# A helical minibinder against a Lentimonas protein

A tryptophan in a loop, close to a histidine and several acidic side chains, is the landmark of this site. The target is an unannotated protein from an unclassified Lentimonas, possibly just one domain of it.

Target sequence: MFEKFKNKPSSDDAPRFEPRWKEELHCYYKKHHFLLEFTMGKLGTYFPIESTWKESAPQKLKNDWAYVRDEAEKWSKKNNAGFYVDQTAWIHFYGNN

Starting minibinder, 90 residues: SPGEFLARARKKQALLEGVLRRMIAAEADPELLREYERALGEFRRVVEEIVRAGGRETEELKEALFLTYKDAAYYIRRFKEMLEERAARQ

A model of the two together, with the target as the first chain:
Amino acid sequence: MFEKFKNKPSSDDAPRFEPRWKEELHCYYKKHHFLLEFTMGKLGTYFPIESTWKESAPQKLKNDWAYVRDEAEKWSKKNNAGFYVDQTAWIHFYGNN
Amino acid sequence: SPGEFLARARKKQALLEGVLRRMIAAEADPELLREYERALGEFRRVVEEIVRAGGRETEELKEALFLTYKDAAYYIRRFKEMLEERAARQ
């Protein structure tokens, strides 16, 4: 059974990344949940450029692009996955903010 | 706000439609073109559903829009690889 979204840690300083089936990378940060591209073909995280991030990000996260980018890169390398800041990559933020 | 979601969807659709034109102009491999058109078709259907919903931003439509975009983006990256390979052989 596919489970939807789990509760986010409210006190976490750093993003938490959870890979899931169907090539989804779920991220939890500052009580927000967002979805990044994570492809199995060329295993890697495809992270949006800053302008794409700012178009979609909640107000509280709009200025956190560089930090989350760096943390996503660290996670990707730790998990033997590539990391690409990619002009085509998009992002999905859960919730209405 | 009303309309912002639809505007974002249409902006992404314009990007994907432009890539289709570039694939045709560059004579991309027929299988790559066929698969991209299929993925783009799914994205178009989600945009149509957003229009029918009056542009309302539901979690289901937001997620569907992203996931269909992601599937198309995979083929955009294969197209970029093809172009890079062609350039390297010159």

The structures are computed, and every change in binding is a model's estimate of the interface rather than a measurement. Each trial makes replacements in the incumbent, the best binder so far.

## The third helix and its surroundings

Trial 1 changes lysine 70 to asparagine, and predicted binding is far looser than the starting design's. Lys70, in the binder's third helix, lies against target Glu37; with asparagine, the complex cannot be placed reliably. This acidic neighborhood probably favors lysine's reach and positive charge.

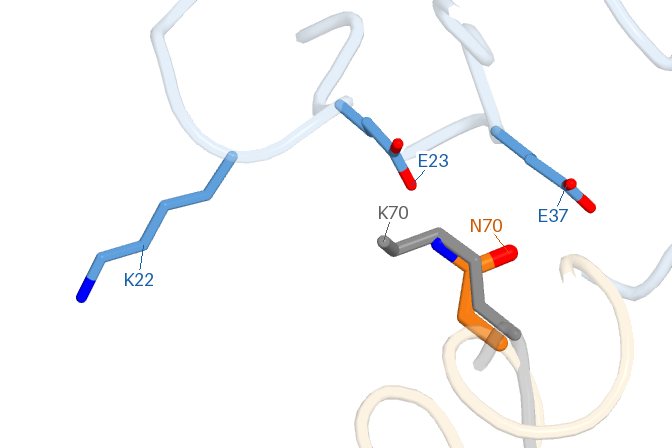
Lysine 70 to asparagine near target Lys22, Glu23 and Glu37, with the old side chain gray, the new one orange and target residues blue. The close-ups each come from a single predicted structure, whose polar contacts are dashed; the description keeps to bonds found in a majority of the models.

Trial 2 introduces arginine 21 to alanine, which improves the modelled grip. Neither side chain at this first-helix position holds a contact with the target, so the interface offers no explanation. Ala21 is carried forward.

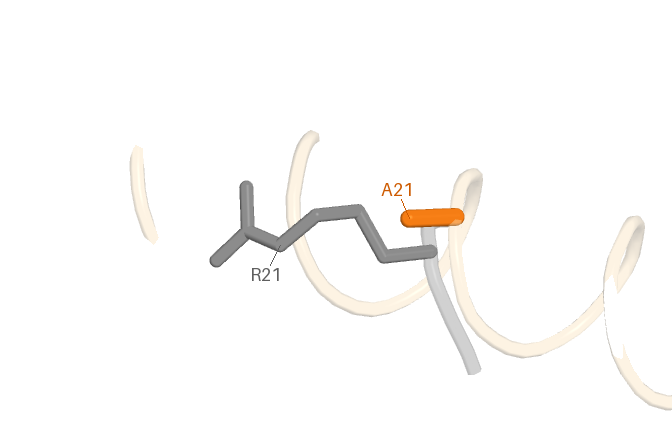
Arginine 21 to alanine, with no target residue close enough to draw.

In trial 3, with lysine 12 to leucine, phenylalanine 66 to glutamine and tyrosine 69 to glutamine, predicted affinity is much lower. All three original residues rest on target Trp90. Phe66 also covers target Leu35, Leu36, Ile91 and His92, while Tyr69 hydrogen-bonds to the backbone of target Thr88. No dependable pose remains, plausibly because glutamines are poor substitutes for rings on this largely nonpolar patch.

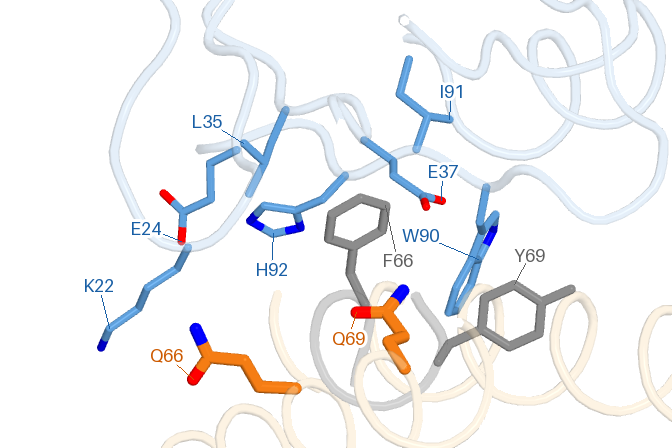
Phenylalanine 66 and tyrosine 69 to glutamine, laid onto the earlier pose near target Leu35, Trp90 and His92.

Trial 4, arginine 77 to serine, is expected to bind far more loosely than the incumbent. Arg77 bridges the target's Glu37 and Asp86, lies against its Tyr46 and hydrogen-bonds to its Thr88. Serine is short and neutral, which likely explains why the model cannot settle on a pose.

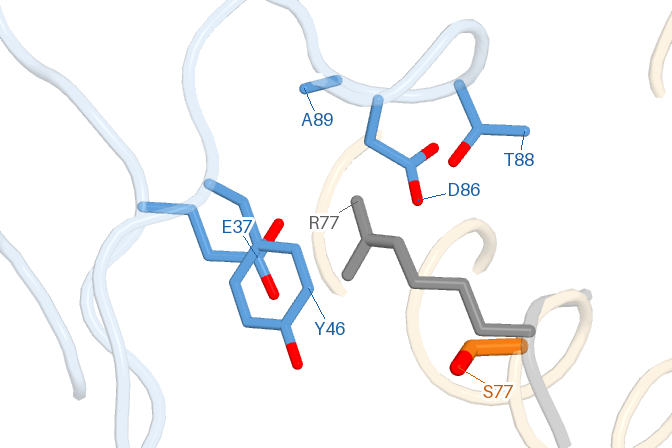
Arginine 77 to serine, laid onto the earlier pose near target Glu37, Tyr46, Asp86 and Thr88.

Trial 5 makes alanine 73 to valine and loosens the predicted grip. Ala73 grazes target Thr88; valine also brushes target Glu37, and binder Lys70 gains packing against target Glu23. The added contact does not pay, perhaps because a branched, nonpolar group suits neither the helix nor the neighboring carboxylate.

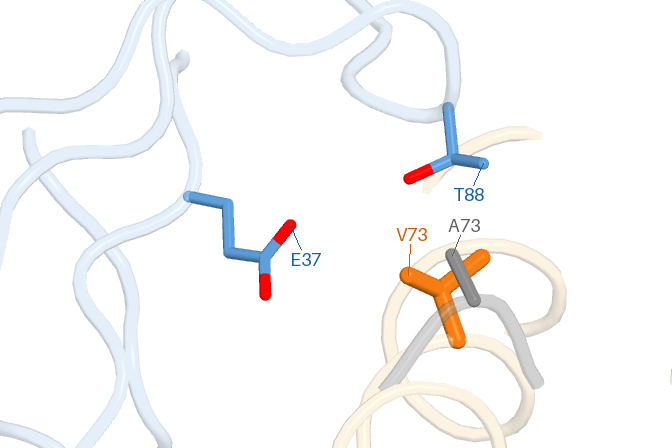
Alanine 73 to valine beside target Glu37 and Thr88.

Trial 6 combines glutamate 59 to isoleucine, lysine 70 to glutamate and alanine 73 to asparagine. Computed affinity falls sharply, and the pose becomes uncertain. In the incumbent, Glu59 contacts target Tyr94 and the Gly95 backbone, while Lys70 pairs with target Glu23 and hydrogen-bonds to the Lys22 backbone. Putting an acid among the target's acids is the natural suspect, though it is not isolated here.

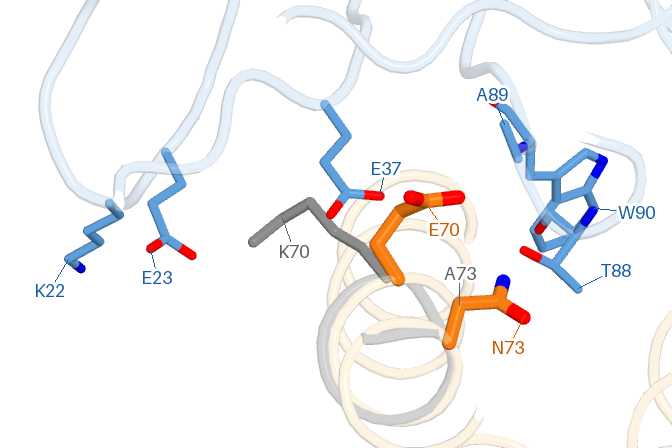
Lysine 70 to glutamate and alanine 73 to asparagine, laid onto the earlier pose near target Lys22, Glu23 and Glu37.

Trial 7 brings lysine 12 to methionine, glutamate 63 to asparagine and lysine 70 to histidine; binding is predicted to be much looser. Lys12 ordinarily meets target Trp90, and Glu63 meets target His92 and Tyr94, but the variant has no credible placement. Histidine, shorter and mostly neutral, probably cannot maintain Lys70's salt bridge.

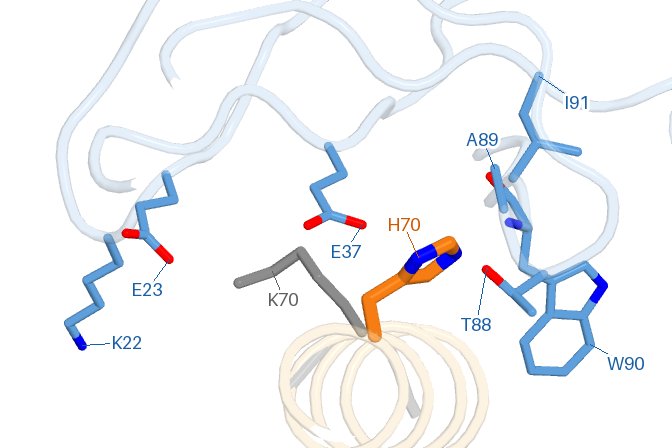
Lysine 70 to histidine, laid onto the earlier pose near target Lys22, Glu23, Glu37 and Trp90.

## Around target Glu37, Thr88 and Trp90

Trial 8 adds leucine 15 to isoleucine, glutamate 27 to arginine and alanine 73 to serine, greatly improving the modelled grip. Ile15 reaches target Thr88, where leucine had no lasting contact, and Ser73 hydrogen-bonds to target Glu37, as a small hydroxyl readily can. Loop residue 27 stays clear of the target.

The pose also shifts. Binder Lys70 now pairs with target Glu24 and lies against Trp90, while binder Lys12 leaves that tryptophan and binder Glu59 releases target Tyr94 and Gly95. The credit cannot be divided here, and all three replacements are carried forward.

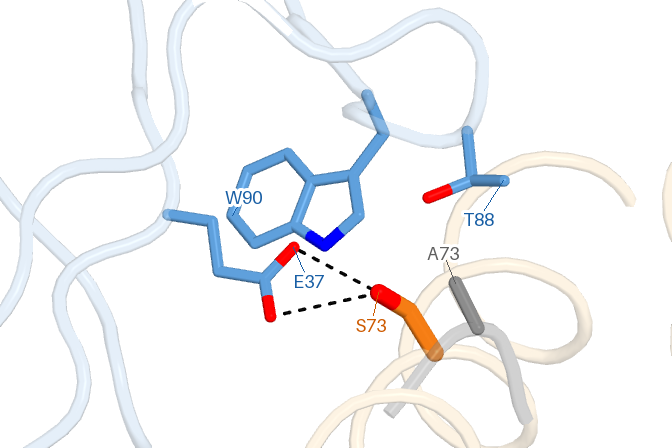
Alanine 73 to serine near target Glu37, Thr88 and Trp90.

In trial 9, leucine 6 to arginine, predicted affinity is about the same. Neither residue engages the target from this early position in the first helix, and the incumbent keeps Leu6.

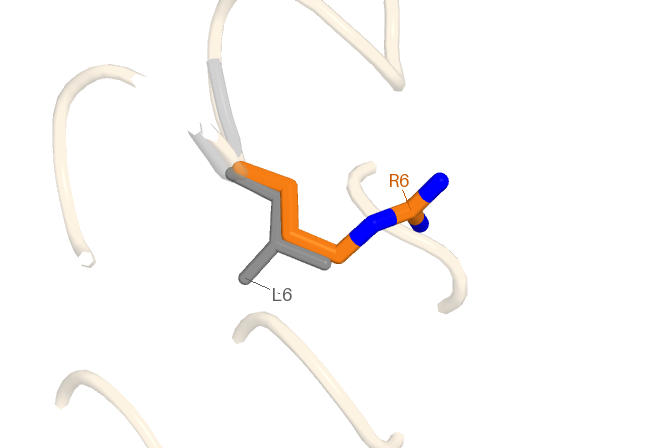
Leucine 6 to arginine, with no target residue within drawing range.

Trial 10, with phenylalanine 66 to glutamine, lysine 70 to alanine and glutamate 84 to phenylalanine, is expected to bind far more loosely. It removes the ring on target Leu35, Trp90 and His92, along with the charges that pair with target Glu24 and Lys42. No reliable pose emerges, and any of these losses could contribute.

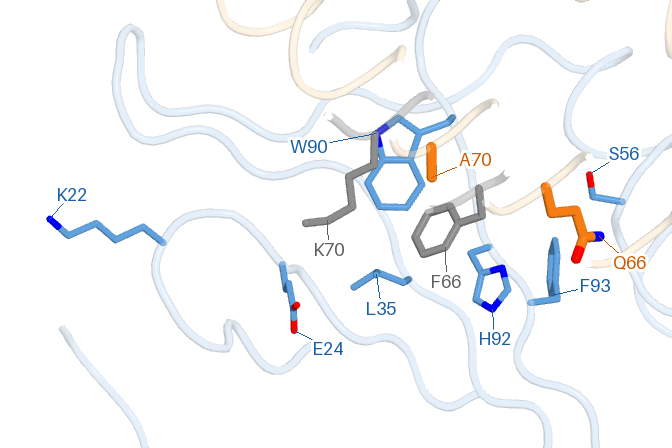
Phenylalanine 66 to glutamine and lysine 70 to alanine near target Glu24, Leu35, Trp90 and His92.

## The flanks and the patch around target Tyr46

Trial 11 makes arginine 8 to glutamate, serine 73 to alanine and lysine 80 to methionine, weakening the predicted grip. Arg8's packing against target Glu55 dwindles to a glancing contact between like charges. Ala73 cannot hydrogen-bond to target Glu37, and Met80 only skims target Tyr46, to which lysine donated a hydrogen bond. These losses apparently outweigh new packing by binder Tyr74 on target Glu23 and binder Glu84 on target Lys42.

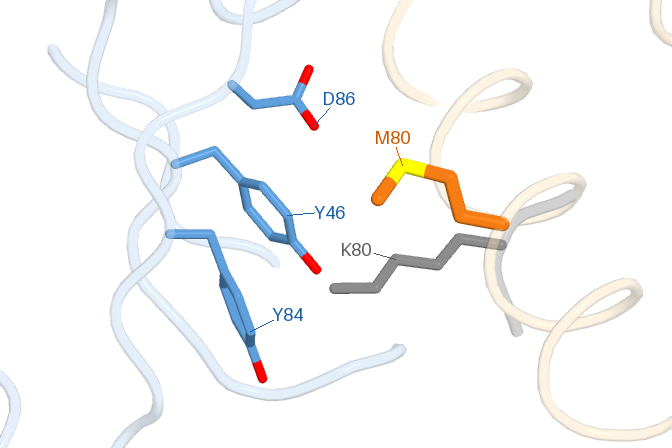
Lysine 80 to methionine near target Tyr46, Tyr84 and Asp86.

With trial 12's glutamate 63 to leucine, arginine 77 to asparagine and glutamate 84 to valine, computed affinity is much lower. Asn77 merely brushes target Thr39 and Tyr46, without either of arginine's salt bridges. Val84 loses target Lys42, and Leu63 loses a faint contact with target His92. In the shifted pose, binder Lys80 trades its hydrogen bond to target Tyr46 for a salt bridge with Asp86, apparently too little compensation.

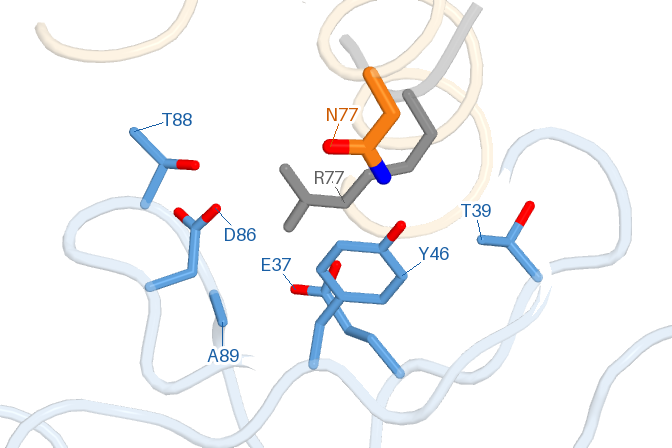
Arginine 77 to asparagine near target Glu37, Thr39, Tyr46 and Asp86.

Trial 13 combines glycine 18 to serine, arginine 22 to lysine and phenylalanine 43 to histidine, and predicted binding is tighter. These positions in the binder's first two helices make no sustained target contact before or after, so the contacts leave the gain unexplained. All three join the incumbent.

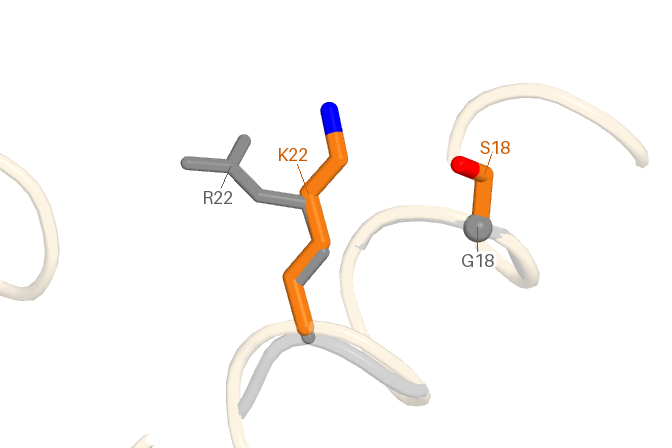
Glycine 18 to serine and arginine 22 to lysine, with no target residue near enough to show.

Trial 14 introduces lysine 62 to arginine, arginine 77 to lysine and arginine 78 to histidine, loosening the modelled grip. Arg62 gains a backbone hydrogen bond to target Phe93, while His78 loses a light touch on target Thr39. Lys77 keeps target Glu37, Tyr46 and Thr88 but releases Thr39 and Asp86; binder Lys80 picks up that aspartate and stops packing against Tyr46. Arginine's broad guanidinium probably spans two carboxylates better than a single amine can.

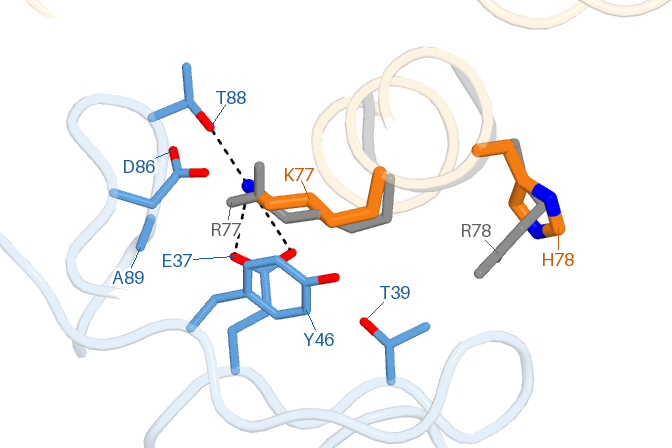
Arginine 77 to lysine and arginine 78 to histidine near target Glu37, Thr39, Tyr46 and Asp86.

## Along the third helix and out to the binder's loop

In trial 15, with glutamate 63 to arginine, lysine 70 to serine and glutamate 84 to methionine, predicted affinity drops steeply. Ser70 still meets target Trp90 but reaches neither Glu24 nor the Lys22 backbone. Met84 gives up the salt bridge to target Lys42 and just grazes Tyr84. Arg63 finds no partner, and binder Arg77 slips off target Thr39. The lost charge pairs are the likeliest cost.

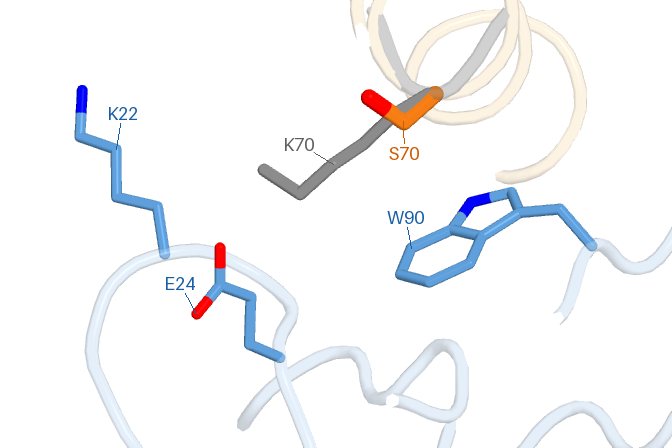
Lysine 70 to serine near target Lys22, Glu24 and Trp90.

Trial 16, with glutamate 63 to aspartate, isoleucine 76 to tyrosine and glutamate 81 to glutamine, is expected to bind much more loosely. Positions 63 and 81 keep their marginal contacts with target His92 and Lys42, and Tyr76 packs more fully against target Thr88. Binder Arg77 leaves target Thr39, while binder Lys80 gains target Asp86. These modest changes do not explain so large a drop.

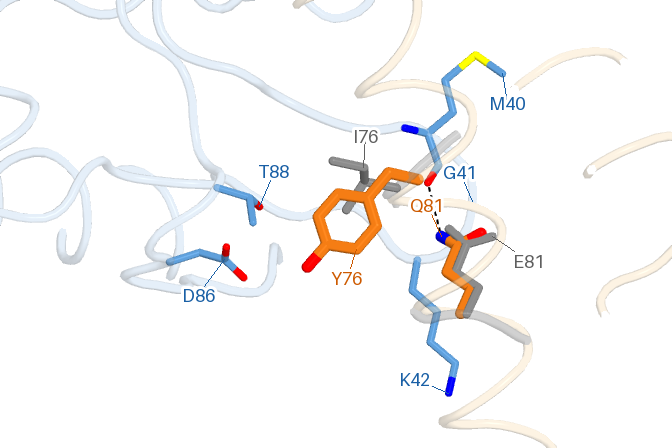
Glutamate 81 to glutamine and isoleucine 76 to tyrosine near target Lys42, Asp86 and Thr88.

Trial 17 makes tyrosine 69 to isoleucine, lysine 70 to tyrosine and arginine 77 to asparagine, greatly weakening the predicted grip. The hydroxyl that binds the target's Thr88 backbone disappears, together with the positive charges facing its Glu24, Glu37 and Asp86. Presumably too little polar anchoring remains, as the model finds no convincing pose.

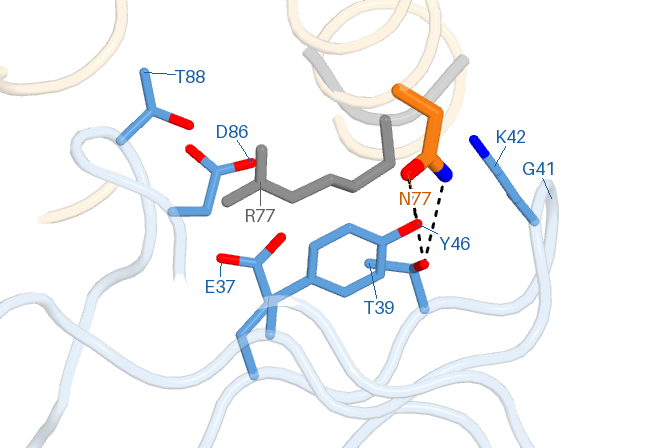
Arginine 77 to asparagine near target Glu37, Thr39, Tyr46, Asp86 and Thr88.

Trial 18 combines phenylalanine 66 to tryptophan, tyrosine 74 to glutamine and isoleucine 76 to valine, and computed affinity is far lower. Trp66 keeps the same target partners, Leu35, Trp90 and His92, and Val76 settles against target Thr88. Gln74 loses light contacts with target Glu23 and Glu37, and binder Lys80 stops packing against target Tyr46. The larger ring may fit poorly, but the contacts do not account for the size of the loss.

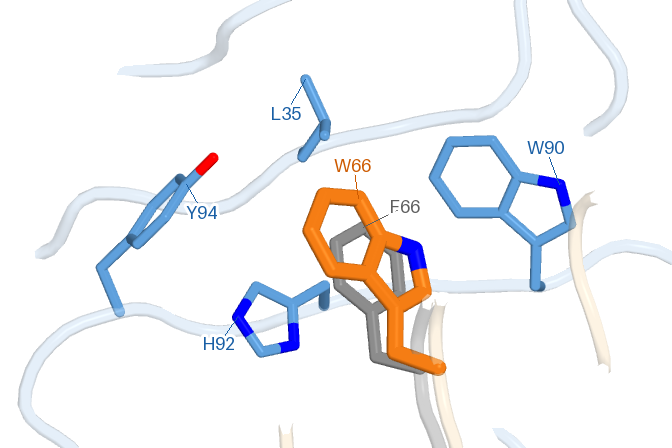
Phenylalanine 66 to tryptophan near target Leu35, Trp90, His92 and Tyr94.

Trial 19, arginine 27 to glutamate, leaves predicted binding essentially indistinguishable from the incumbent's. Neither residue engages the target from this loop, and Arg27 stays. This isolated reversal suggests that trial 8's gain came from Ile15, Ser73 or both.

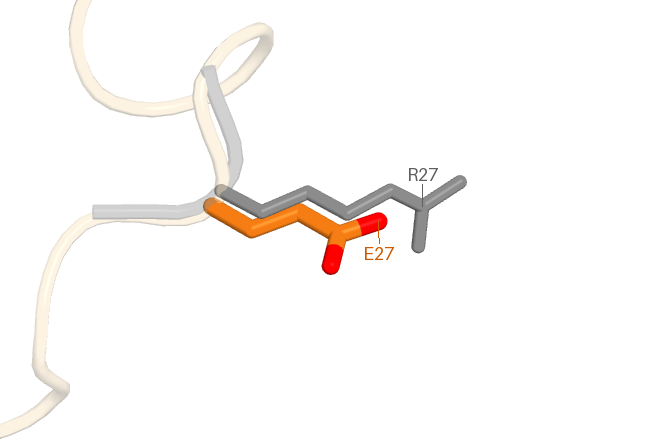
Arginine 27 to glutamate, with no target residue close enough to draw.

## What this target wants

The best design is that of trial 13, predicted to bind far better than the start and with a confidently modelled interface. It carries Ile15, Ser18, Ala21, Lys22, Arg27, His43 and Ser73.

Final sequence: SPGEFLARARKKQAILESVLAKMIAARADPELLREYERALGEHRRVVEEIVRAGGRETEELKEALFLTYKDASYYIRRFKEMLEERAARQ

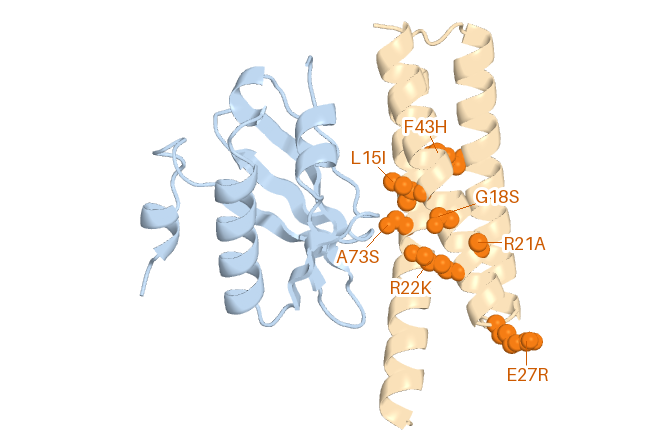
The final complex, with the target pale blue, the binder pale orange and side chains that differ from the start as orange spheres.

The predictions favor a third helix with two long, positive side chains: Lys70 toward the target's Glu24 and Lys22 backbone, and Arg77 spanning its Glu37 and Asp86. Each has a single replacement supporting its importance. Between them, a small hydroxyl at position 73 appears to suit target Glu37.

On evidence from combined replacements, the model also prefers the binder's aromatic Phe66 and Tyr69 around target Trp90, Lys80 at target Tyr46, and an acid at 84 facing target Lys42. The first helix adds nonpolar Ile15 against target Thr88 and the basic Arg8 and Lys11 beside target Glu55.

The predictions argue against shortening or neutralizing binder residues 70 and 77, putting valine at 73, exchanging the rings at 66 and 69 for small polar groups, or facing the target's acids with more acids. Extra bulk at 66 or 76 finds no support either.